Nanobody variants against a Bacillus phage gp6-like head-tail connector protein

Target, the connector protein: MALTLDEAKEYLRIDGDEDDNLVSFFISAAAKHMENAGVKDTESDLYKMAALIYVADAYENRTTANSGTKIAGMILQLR

Starting binder, a 118-residue nanobody: QVQLQESGGGLVQPGGSLRLSCAASGFTSDDFYESWVRQAPGEGREWVSSIMWDDGSTYYADSVKGRFTIARDNVKNTLYLLMDSLKSDDTAVYYCARKDFVTGLTSWGQGTQVTVSS

The site comprised a helical stretch of the target from N21 to N36, loop residues T63 to A65, and Y54, G68 and T69. Numbering is sequential along each chain, not by an antibody scheme. All structures and binding outcomes here were computed, and none was measured.

In the starting design, binder Y33, S50, M52 and Y59 surrounded target F25. Binder D54 formed a salt bridge with target K32, and binder F101 lay against target K32 and H33. The framework reached target N21, L22, T63 and T64. Each variant was made from the template, the best design up to that point.

1. K99→Y, in CDR3, was predicted to leave binding about unchanged. The lysine had grazed target Y54, whereas the tyrosine lay against it and hydrogen-bonded to target H33, Y54 and the G68 backbone. Binder F101 gained target N36, but binder Y59 lost its hydrogen bond to target S28, perhaps offsetting the gains.

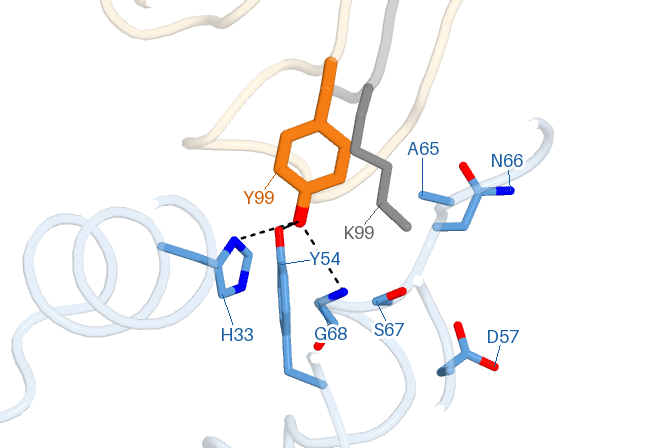
K99→Y near target H33, Y54 and G68, with the old side chain gray, the new one orange and target residues blue. In every panel, a dashed line is a polar contact in that particular model; the text counts only contacts that most of the models share.

2. S50→T, in CDR2, was predicted to impair binding. The serine had rested against target F25, and the variant could not be placed reliably. There may be too little room beside that ring for an extra methyl group.

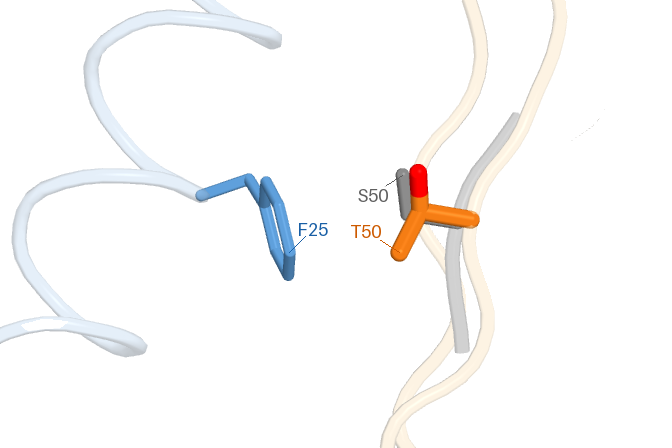
S50→T beside target F25.

3. With K99→D, predicted binding was impaired. No dependable complex emerged, which the lysine's faint contact with target Y54 does not explain, although the charge reversal may have mattered.

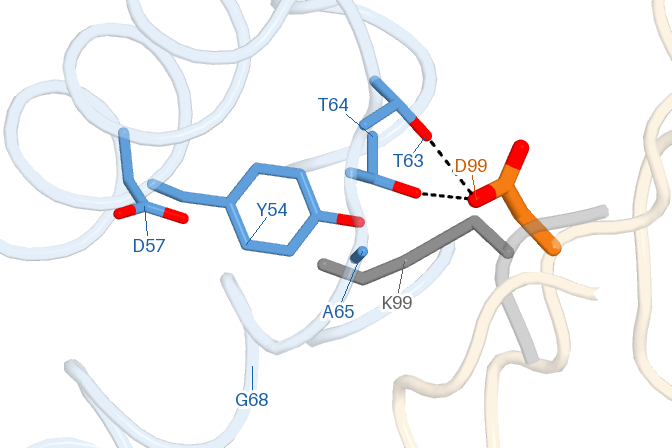
K99→D near target Y54, D57 and T64.

4. M52→F, in CDR2, was predicted to improve binding greatly. The phenylalanine kept the methionine's contacts with target F25, S28 and A29 and added K32, while binder Y59 gained target S24. A flat, rigid ring probably covered this helix face better than a flexible chain. This variant became the template.

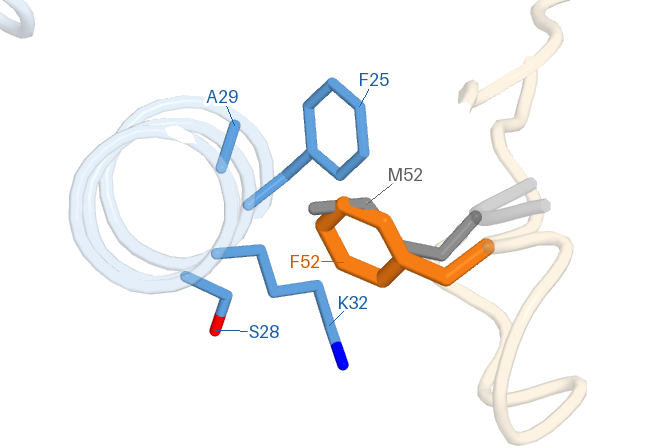
M52→F with target F25, S28, A29 and K32.

5. G104→M, in CDR3, made little difference to predicted binding. The glycine had only brushed target N66, and the methionine reached target H33, G68 and T69. The added packing brought no clear benefit here, and the swap was not kept.

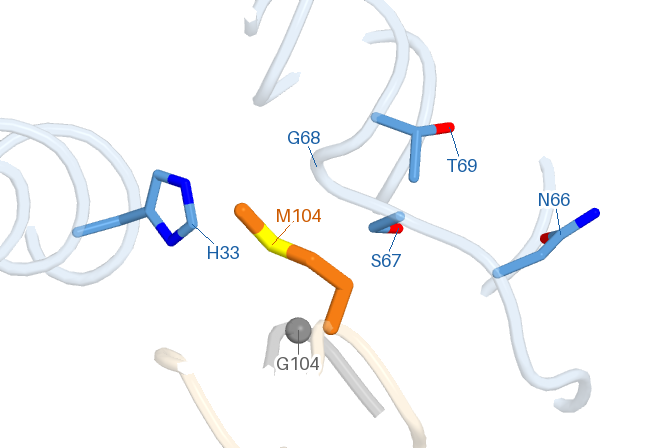
G104→M near target H33, N66, G68 and T69.

6. S50→M/Y59→H/G104→E was predicted to impair binding severely. The variant had no reliable placement. It put bulk beside target F25, added a charge to CDR3 and replaced the tyrosine that had touched target S24 and F25 and hydrogen-bonded to S28. Any of these could have been responsible.

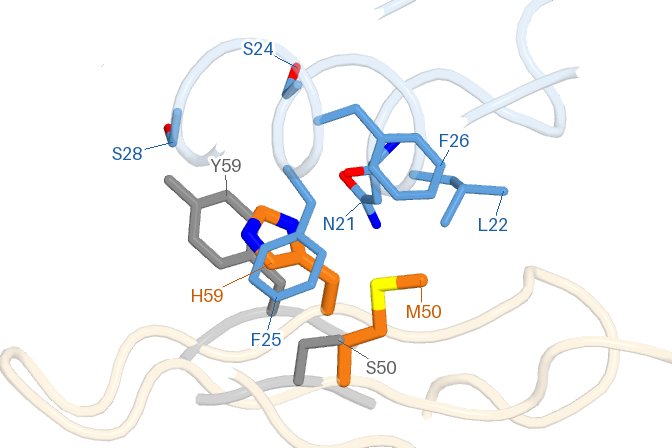
S50→M and Y59→H near target S24, F25 and S28.

7. After L105→Q, in CDR3, predicted binding stayed about level. The leucine had scarcely reached target N66, and the glutamine found no lasting partner. Binder T106 gained target T64 as binder R45 lost target T63. The template was unchanged.

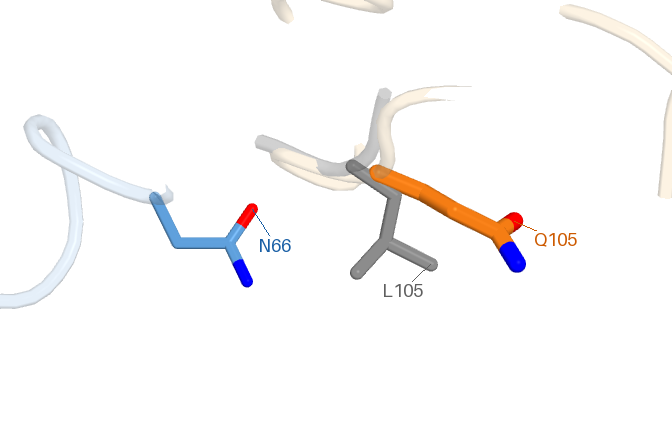
L105→Q near target N66.

8. The CDR3 combination K99→Y/V102→S/L105→Q was predicted to impair binding. Y99 lay against target T64 and A65, and binder W47 gained target F25, while S102 and Q105 made no steady contact. The valine and leucine had only grazed target N36 and N66, so the contacts leave the decline unexplained.

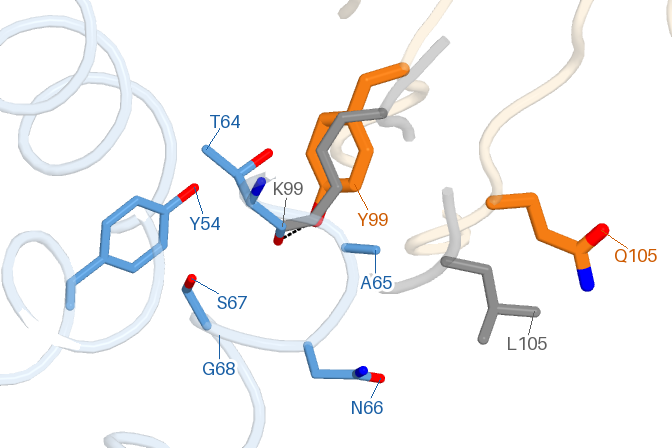
K99→Y and L105→Q near target T64, A65 and N66.

9. D31→A/K99→Y/G104→M was predicted to improve binding. In CDR1, the alanine loosened the aspartate's contact with target N36. Y99 settled against target A65 and M104 against target H33, G68 and T69, both replacing marginal contacts. Binder Y33 gained target T64, and binder R45 lost target T63. Broader CDR3 packing plausibly helped, but this variant did not separate the swaps. All three joined F52 in the new template.

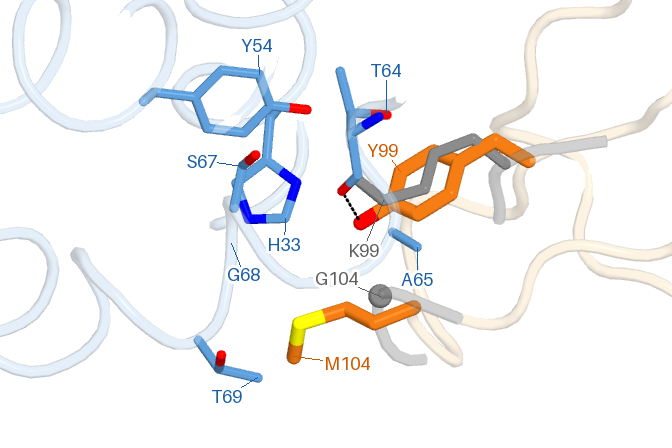
K99→Y and G104→M with target H33, A65, G68 and T69.

10. Y33→Q, in CDR1, sharply impaired predicted binding. The tyrosine had spanned target F25 and T64, hydrogen-bonding to the latter, and without it no trustworthy complex was found. Glutamine can form hydrogen bonds but probably lacked the reach and flat surface to link helix and loop.

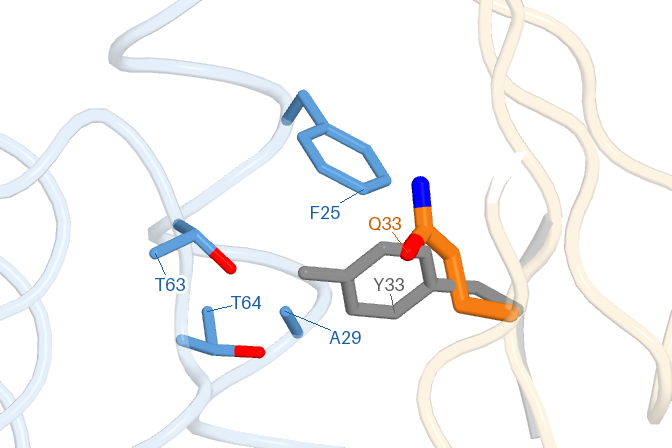
Y33→Q laid onto the earlier design's pose, near target F25 and T64.

11. For A31→Y/S35→G/Y59→H, the prediction was greatly impaired binding. The binder found no convincing position. A31 and S35 had only skimmed target N36 and F25, whereas Y59 had engaged target S24, F25 and S28. Y59→H, shared with variant 6, was a plausible cause but was never tried alone.

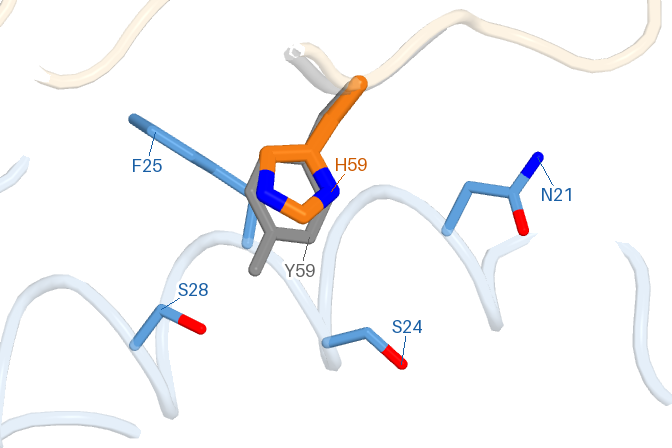
Y59→H laid onto the earlier design's pose, near target S24, F25 and S28.

12. F52→I/M104→G/T106→V was predicted to impair binding. I52 kept target F25, S28 and K32 but lost A29, and G104 gave up target H33, G68 and T69. These losses apparently outweighed new packing of binder V106 on target A65 and binder F101 on target N36, plus a hydrogen bond from binder Y99 to target H33.

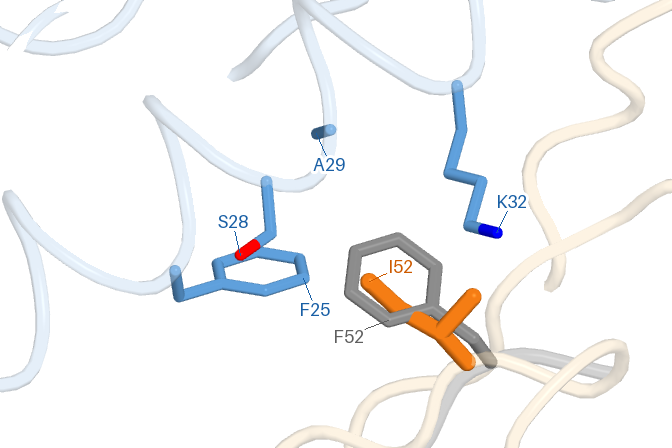
F52→I with target F25, S28, A29 and K32.

13. S50→D was predicted to impair binding heavily. The serine's contact with target F25 gave way to an uncertain complex. Burying a carboxylate against a nonpolar ring would be costly, and aspartate is also larger than serine.

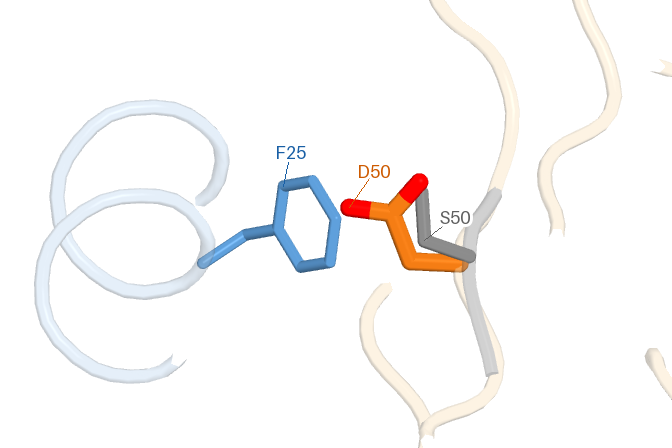
S50→D laid onto the earlier design's pose, beside target F25.

14. With S50→N/F52→V/Y99→I, predicted binding was severely impaired. No reliable arrangement emerged. The swaps enlarged the residue beside target F25, removed the ring covering that helix and replaced the tyrosine on target A65, and their effects could not be separated.

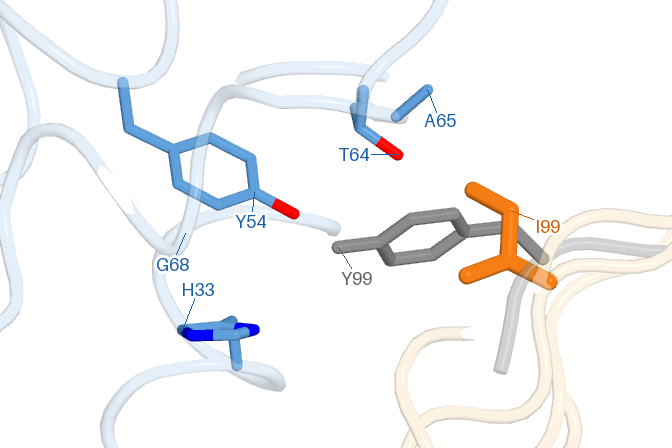
Y99→I laid onto the earlier design's pose, near target Y54, T64 and A65.

15. Y33→L was predicted to impair binding greatly. The leucine still touched target F25 but lost both the packing and the hydrogen bond to target T64, and binder F101 lost target A29. Taken with variant 10, this suggested that neither a polar nor a hydrophobic side chain alone could replace tyrosine.

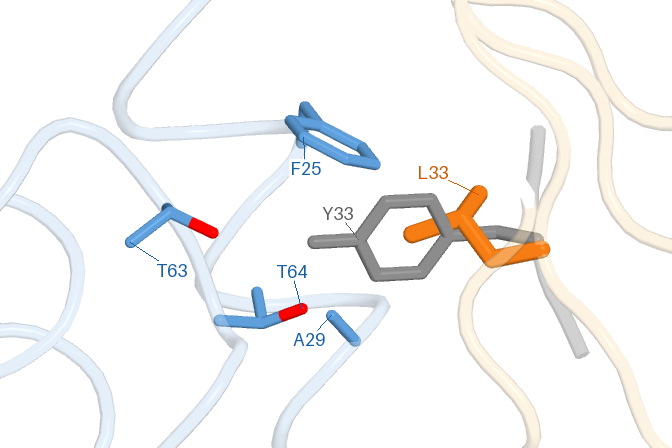
Y33→L near target F25, A29 and T64.

16. The reversion F52→M impaired predicted binding. The methionine touched the same four target residues as the ring, including K32, but binder Y59 lost target S24. Phenylalanine's advantage therefore seemed to lie in its fit and its effect on neighbors, more than in simply reaching K32.

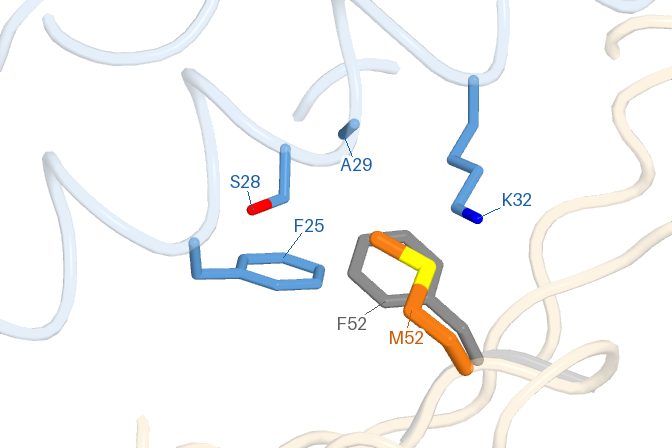
F52→M with target F25, S28, A29 and K32.

17. F52→W was predicted to impair binding severely. The tryptophan also kept those four target partners, yet binder D54 lost its packing on target K32, binder D55 its salt bridge to that lysine, and binder Y59 its hydrogen bond to target S28. The larger ring probably wedged the rest of CDR2 away from the helix.

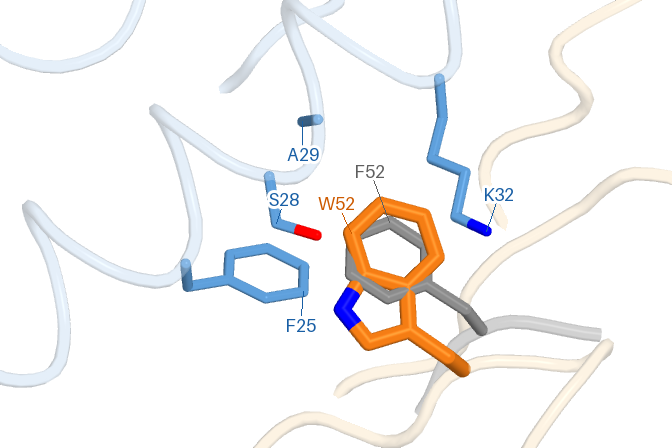
F52→W with target F25, S28, A29 and K32.

18. S35→D/D54→T/D55→Y greatly impaired predicted binding. The variant could not be positioned with confidence. It removed both salt bridges to target K32 and introduced a charge near target F25, and either change could have been costly.

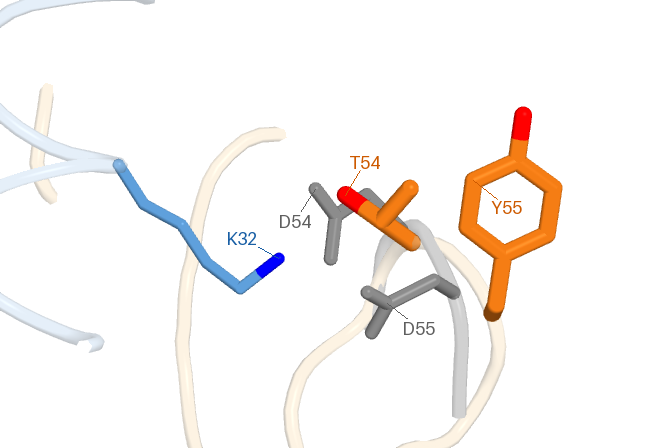
D54→T and D55→Y laid onto the earlier design's pose, beside target K32.

19. The reversion M104→G was predicted to impair binding. Packing on target H33, G68 and T69 shrank to a glancing contact with target A65. This isolated a contribution from M104. Since the methionine had been neutral in variant 5, its value appeared to depend on binder A31, Y99 or both.

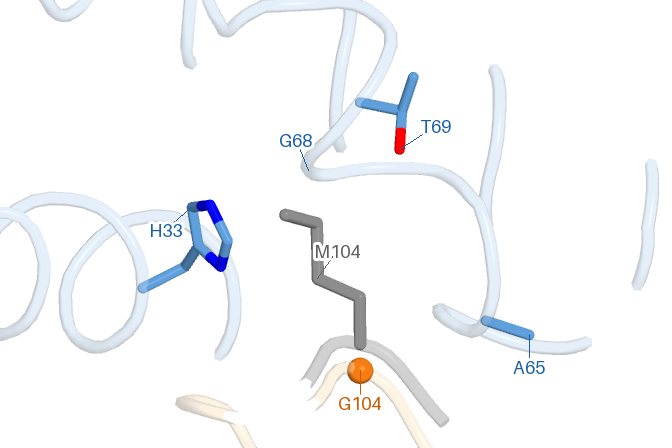
M104→G near target H33, A65, G68 and T69.

The best design overall was variant 9, which carried D31→A/M52→F/K99→Y/G104→M. It was predicted to bind far better than the start, and its interface was modelled with confidence.

Final sequence: QVQLQESGGGLVQPGGSLRLSCAASGFTSDAFYESWVRQAPGEGREWVSSIFWDDGSTYYADSVKGRFTIARDNVKNTLYLLMDSLKSDDTAVYYCARYDFVTMLTSWGQGTQVTVSS

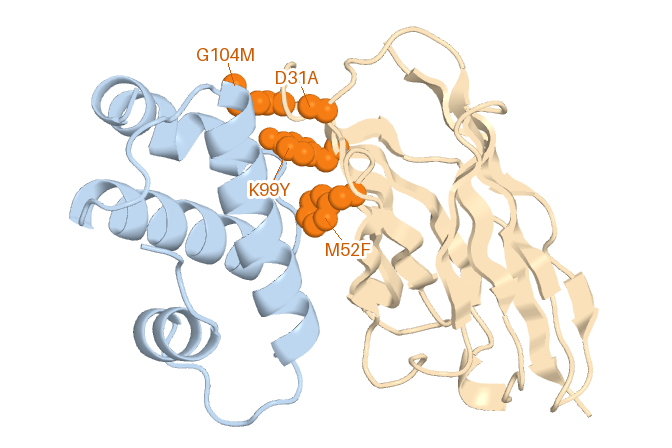
The whole final complex, with the target pale blue, the binder pale orange and side chains that differ from the start as orange spheres.

The predictions favor a binder that fits closely around target F25 and its helix. Binder position 52 did best with phenylalanine, ahead of both flexible methionine and bulky tryptophan. Position 33 favored tyrosine, linking target F25 to T64, and position 50 favored a small serine over threonine or aspartate. Methionine at 104, in the company of A31 and Y99, added useful packing on target H33, G68 and T69.

The predictions also favor keeping binder Y59 on target S24, F25 and S28, and binder D54 and D55 paired with target K32, although these were changed only in combinations. Framework W47, Y60 and D62 held the end of the site around target N21 and were never varied. The changes to avoid are added bulk or charge beside target F25, loss of the ring at binder position 33 or 52, and a ring at 52 large enough to disturb the polar contacts around it.